Student: The target is a WGR domain-containing protein from Desulfosarcina.

Target sequence: MTEIAAVKIKKPRQLSLFPEIICSAYLVATESPRSAFYRIWIEANAGLFMVCKESGGNDKVIDQRAWSFDSLEDARKLFDRKVKSKSNPDRKSPRKYTIVYNI

Starting binder: MSEPRRVGRRLLYLVYRRLNREFPGLRVLSVEGIYYREGDEYVYIFTIYARDEYGYREVIRQTKRVRDRRDEYVFREFRRQFRRTWENR

Computed backbone of the complex, before any changes:
């Protein structure tokens, strides 16, 4: 698959081992069978902003995601939207998170 | 645990094709993977480079523990987990 290989070469990479953490939130769904958790934060490194997310259950991370932005404003919008959505007691998902911290 | 090995290209291509077909809000650009043995389990870690439905670059890393290395079985378990985590992303 030639196109797959070419696209793979263009993938973004993390620029530094020690990015600055701009903000961070930790959420838990204690009523879920696996005690689901959701951790989300913004990293800044050399003018690139990433919204980073970890989630899973039974104290194991099973899903990690990162979204890249050129501005803190856009990164902050996604961060705020995710925290609000996950912690909304009226959300349609059976997994209802409670905010442990948001700093 | 054993030293990590690269996931074979057959399984990576299967993941690439099926995610693009089954999750239309996600455009998968490439997939990487490693696995290693830990006790009586195999720990698979897939890294998926994609764009989401809003056009943002998204990197997804999934960790799945299985007892069987057959590509068909690993993919089925991975897909089940990926769907669940996709709904909660």

All structures and binding effects discussed here are predictions, not measurements.

What happens in the first trial, with binder edits Y13W and N88W?

Tutor: Predicted binding is weaker, so the starting design stays. Binder N88, in helix 2, hydrogen-bonds to target Y97. Tryptophan loses that bond and lies against target K92, S93 and R95. Binder position 13 makes no lasting contact either way, so N88W is the likelier cause.

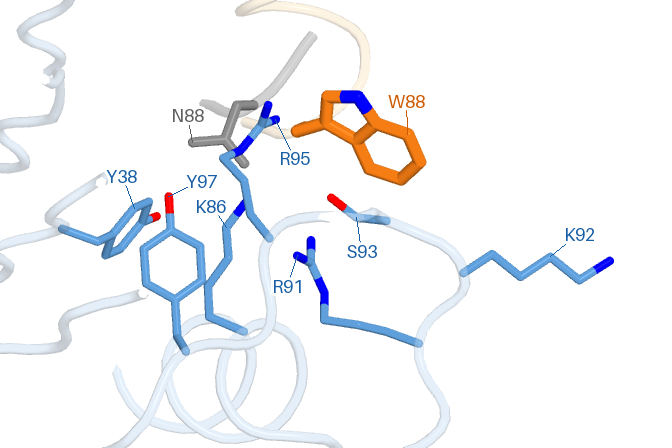
Binder edit N88W near target K92, S93, R95 and Y97, with the old side chain gray, the new one orange and target residues blue. Dashes in these pictures mark polar contacts in a single prediction; only those that persist from model to model count as bonds in the text.

Student: What about Y49W with R89Q?

Tutor: The pair underperforms in silico and is dropped. The binder's terminal R89 makes backbone hydrogen bonds to target Y38 and K82. Glutamine trades these for a bond to target R65, and binder N88 loses its bond to target Y97. Those losses may explain the result, since binder position 49 stays off the interface.

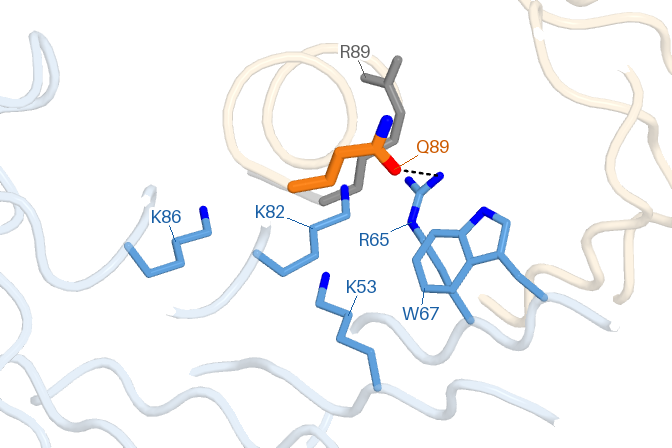
Binder edit R89Q beside target R65, W67 and K82.

Student: And E22D with N88D?

Tutor: Predicted affinity increases, making this the best design so far. Binder D88 keeps the hydrogen bond to target Y97 and adds salt bridges with target R91 and R95. Aspartate is about the size of asparagine but negatively charged, which plausibly suits this basic loop. Binder position 22 has no stable contact, though its contribution cannot be separated.

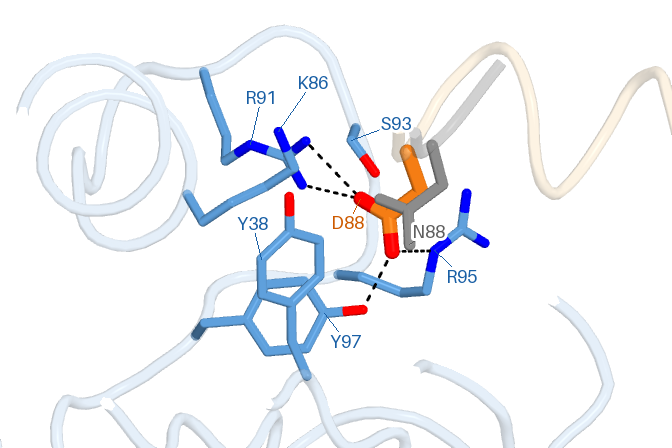
Binder edit N88D among target R91, R95 and Y97.

Student: Building on that, what does E58Q do?

Tutor: It is predicted to be tolerated, with little change, and is not kept. Binder E58, on strand 3, forms a salt bridge with target R65 and rests against target W67. Glutamine offers a hydrogen bond instead and keeps the packing, so a neutral polar group seems sufficient.

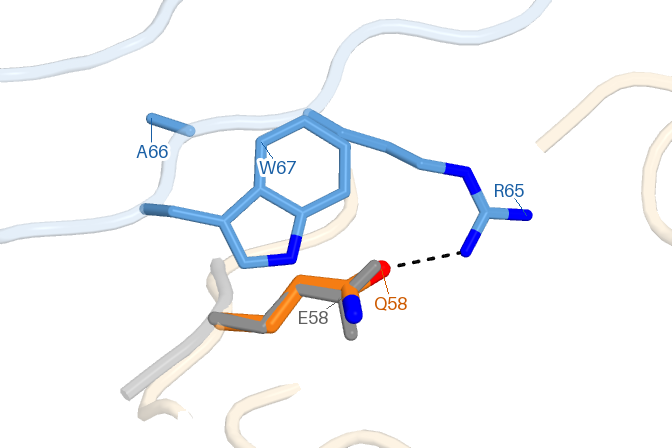
Binder edit E58Q next to target R65 and W67.

Student: How do I60K and F82Y fare?

Tutor: Predicted binding is far weaker, and both are discarded. Binder I60 lies against target R65, which binder F82 only grazes. The variant cannot be placed reliably, so its contacts are unknown. Repulsion between the new lysine and that arginine is one possibility.

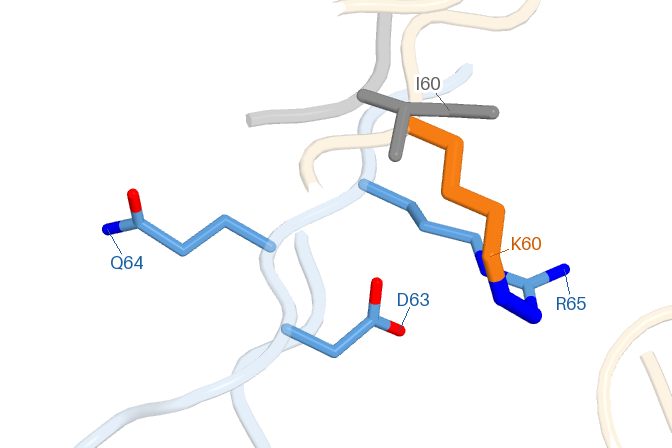
Binder edit I60K near target D63, Q64 and R65.

Student: What if I60K comes with E87R?

Tutor: Predicted affinity again decreases sharply, so neither stays. Binder K60 gains a salt bridge with target D63 but puts positive charge beside target R65, where isoleucine is neutral. Binder position 87 only brushes target R91 and R95 before and after, though reversing its charge could also hurt. Two large setbacks sharing I60K cast suspicion on the lysine without isolating it.

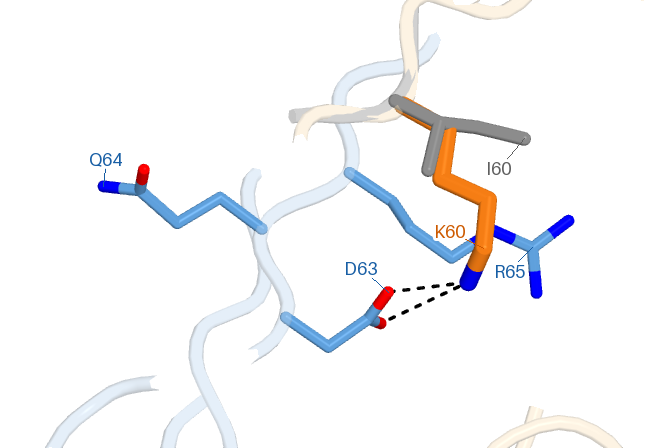
Binder edit I60K with target D63 and R65.

Student: What comes of E58Y, R61P and R89H?

Tutor: This variant is much less likely to bind, by the model, and is set aside. No dependable pose emerges. Beforehand, binder E58 and R89 both touch target R65, and binder R61 pairs backbone to backbone with target Q64. Proline lacks a backbone NH and fits strands poorly, so it may break that pairing, but any of the edits could contribute.

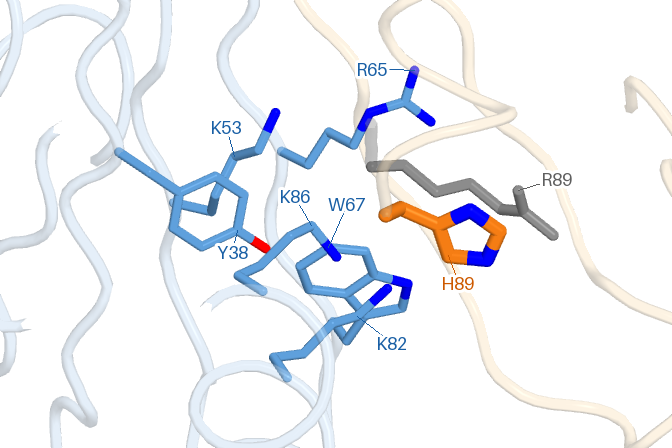
Binder edit R89H, laid onto the earlier design's pose, near target Y38, R65 and K82.

Student: And E58W, Q62M and E87R together?

Tutor: They underperform badly in silico and are not adopted. The edits remove the groups through which binder E58 and Q62 bond to target R65 and D63, and put a positive charge near target R91 and R95. That suggests a poorer polar match, but the modelled complex is too uncertain to show new contacts.

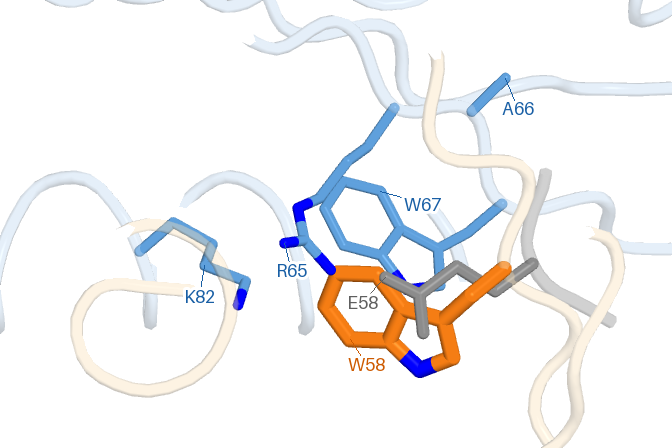
Binder edit E58W, laid onto the earlier design's pose, beside target R65, W67 and K82.

Student: What about Y56Q, V59A and Q81M?

Tutor: Predicted affinity is about the same, so the best design so far stands. Binder Q56 touches target F69, as tyrosine does, and adds contact with target W67 and a bond to the backbone of target S68. Binder A59 preserves the backbone pairing with target A66, and binder M81 still meets target I62. The added contacts bring no evident net benefit.

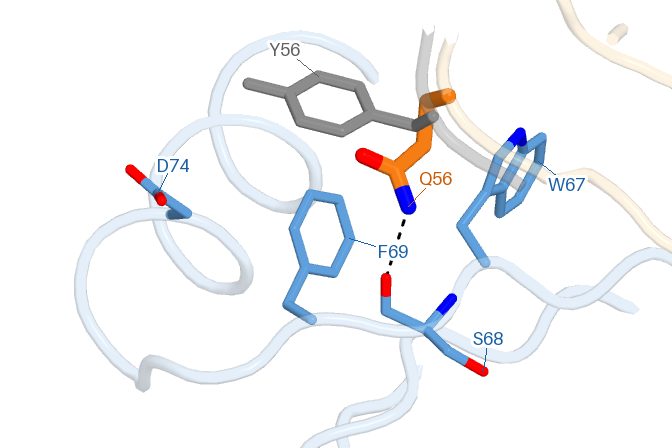
Binder edit Y56Q near target W67, S68 and F69.

Student: How does Y56R do alone?

Tutor: It is predicted to be advantageous and is carried forward. Like tyrosine, arginine leans on target F69, and its charged group might interact favorably with that aromatic ring. Yet it also approaches the positive target R81, so the contacts do not clearly explain the gain.

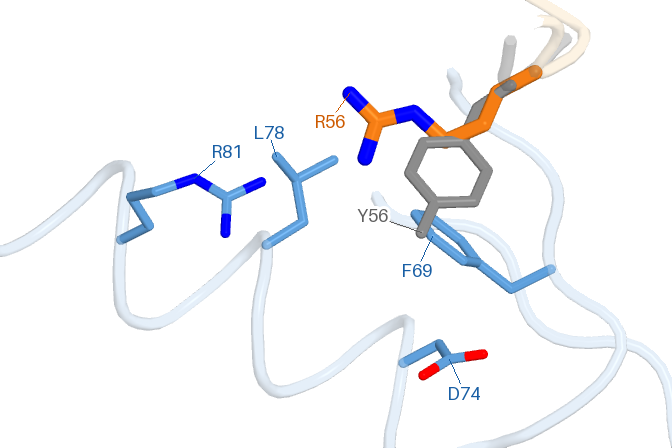
Binder edit Y56R with target F69, D74, L78 and R81.

Student: What follows from Y13F, R69D and F82L?

Tutor: Predicted binding is stronger, and all three join the best design so far. None of the new residues holds a contact with the target, and F82L removes a faint one with target R65. Elsewhere, binder E87 gains a salt bridge with target R95 and a backbone hydrogen bond to target R91, while binder D88 gains one to target K53. Helix 2 may settle differently, or R69D may help by reducing positive charge against a basic target.

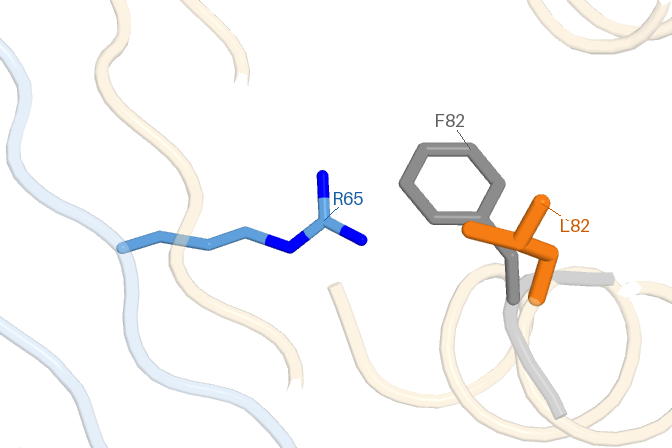
Binder edit F82L near target R65.

Student: And V59E, I60L and R89Q?

Tutor: The combination is predicted to be severely damaging and is left behind. Binder E59 retains the backbone pairing with target A66, and binder L60 still lies against target R65. Binder Q89 keeps its backbone bonds and adds a bond to target R65, but loses contact with target W67. Such modest changes do not account for so large a drop.

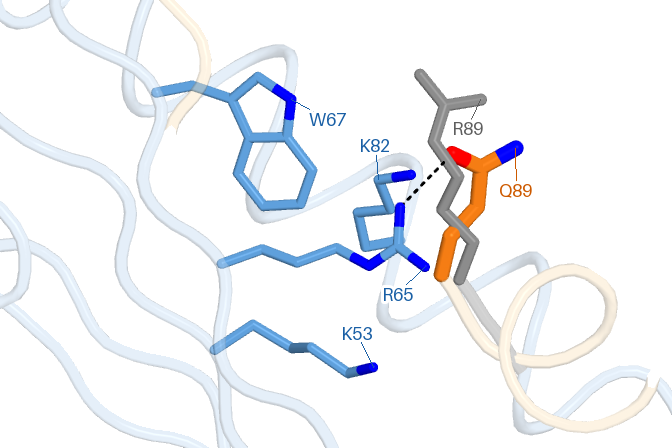
Binder edit R89Q among target K53, R65, W67 and K82.

Student: What do E58Q, I60M and E87A give?

Tutor: Predicted affinity decreases, so none is kept. The salt bridges from binder E58 to target R65 and from binder E87 to target R95 disappear, while methionine maintains the packing at binder position 60. Binder R57 also loses its backbone pairing with target S68, and binder T85 leaves target I62 and D63. Since E58Q alone is tolerated in an earlier design, the other edits or the combination seem responsible.

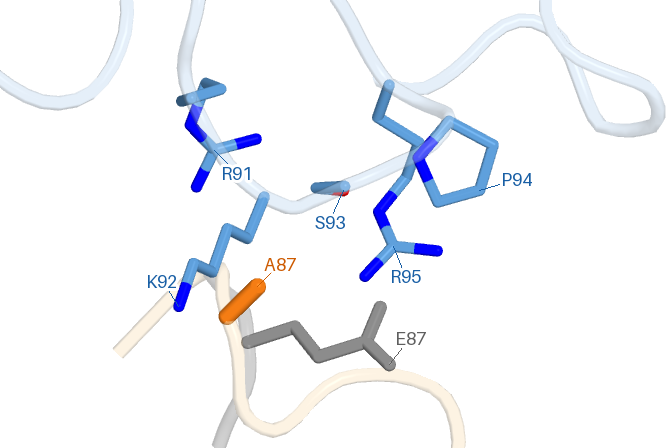
Binder edit E87A beside target R91 and R95.

Student: How about E58I with D88E?

Tutor: This pair underperforms by a wide margin in silico and is rejected. Binder I58 still touches target W67 but cannot form the salt bridge with target R65. Binder E88 bridges to target K86 and R95, giving up aspartate's contacts with target K53, R91 and Y97. Binder E87 also loses its bonds to the loop. Length may therefore matter alongside charge at position 88, although E58I could share the blame.

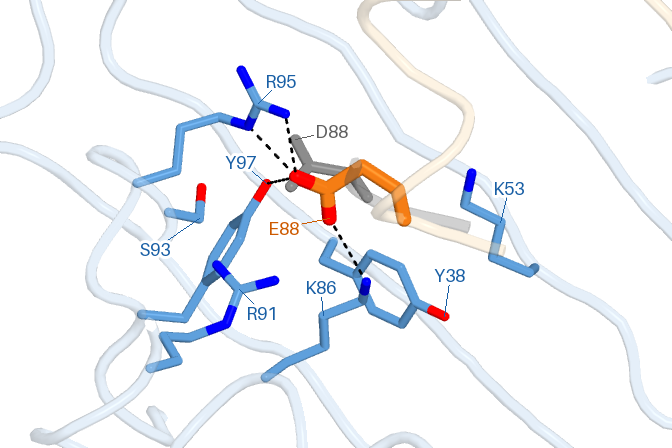
Binder edit D88E among target K53, K86, R91, R95 and Y97.

Student: What happens with Q62R, E87P and D88N?

Tutor: By the model, the variant is far less likely to bind, and it is not retained. Binder R62 forms a salt bridge with target D63 but sits near the positive target R65. Binder P87 and N88 lose the salt bridges to target R91 and R95 and the bond to target Y97, leaving a backbone bond from N88 to target K86. Binder T85 loses its packing too, perhaps because proline distorts helix 2.

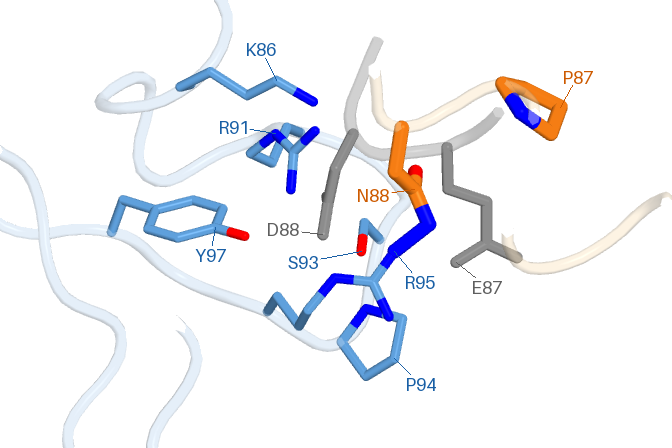
Binder edits D88N and E87P near target K86, R91, R95 and Y97.

Student: And R65K on the binder?

Tutor: Predicted binding is weaker, so arginine stays. Either side chain puts a positive charge near target K60, and binder W86 gains contact with target R65 in the variant. These contacts leave the decline unexplained.

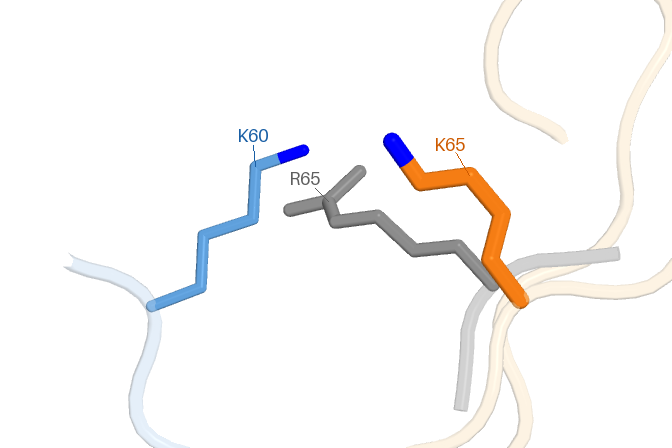
Binder edit R65K beside target K60.

Student: Which design is best overall?

Tutor: The one carrying Y13F, E22D, Y56R, R69D, F82L and N88D. It far outperforms the start in silico, and its interface is predicted with confidence.

Final binder: MSEPRRVGRRLLFLVYRRLNRDFPGLRVLSVEGIYYREGDEYVYIFTIYARDEYGRREVIRQTKRVRDDRDEYVFREFRRQLRRTWEDR

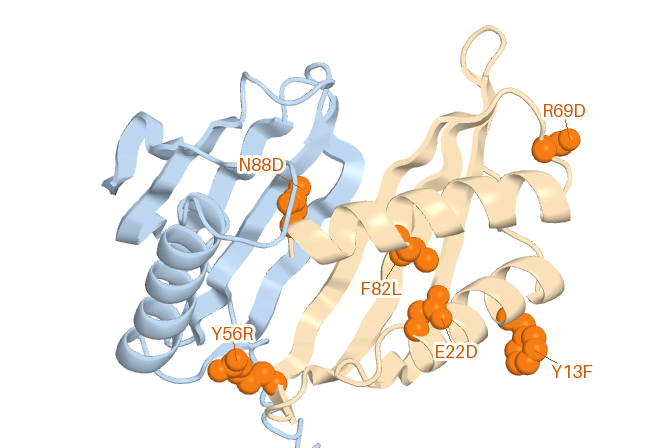
The whole final complex, with the target pale blue, the binder pale orange and side chains that differ from the start as orange spheres.

Student: What does this target want from a binder?

Tutor: The predictions favor a paired strand and an acidic helix end. Binder residues 57, 59, 61 and 63 pair through their backbones with target S68, A66, Q64 and I62. Along that strand, the favored binder side chains are arginine at 56 against target F69, glutamate or glutamine at 58 and isoleucine at 60 against target R65, glutamine at 62 toward target D63, and arginine over lysine at 65.

In helix 2, binder Q81 and T85 rest on target I62, while E87 and the short, acidic D88 engage the target loop bearing R91, R95 and Y97. Binder R89 completes the interface near target Y38, W67 and K82.

The predictions disfavor lysine at binder position 60, hydrophobic replacements at 58, longer or neutral residues at 88, replacing E87 or R89, and proline in the contacting strand or helix. These cautions come from combined edits, so each is an inference about its position.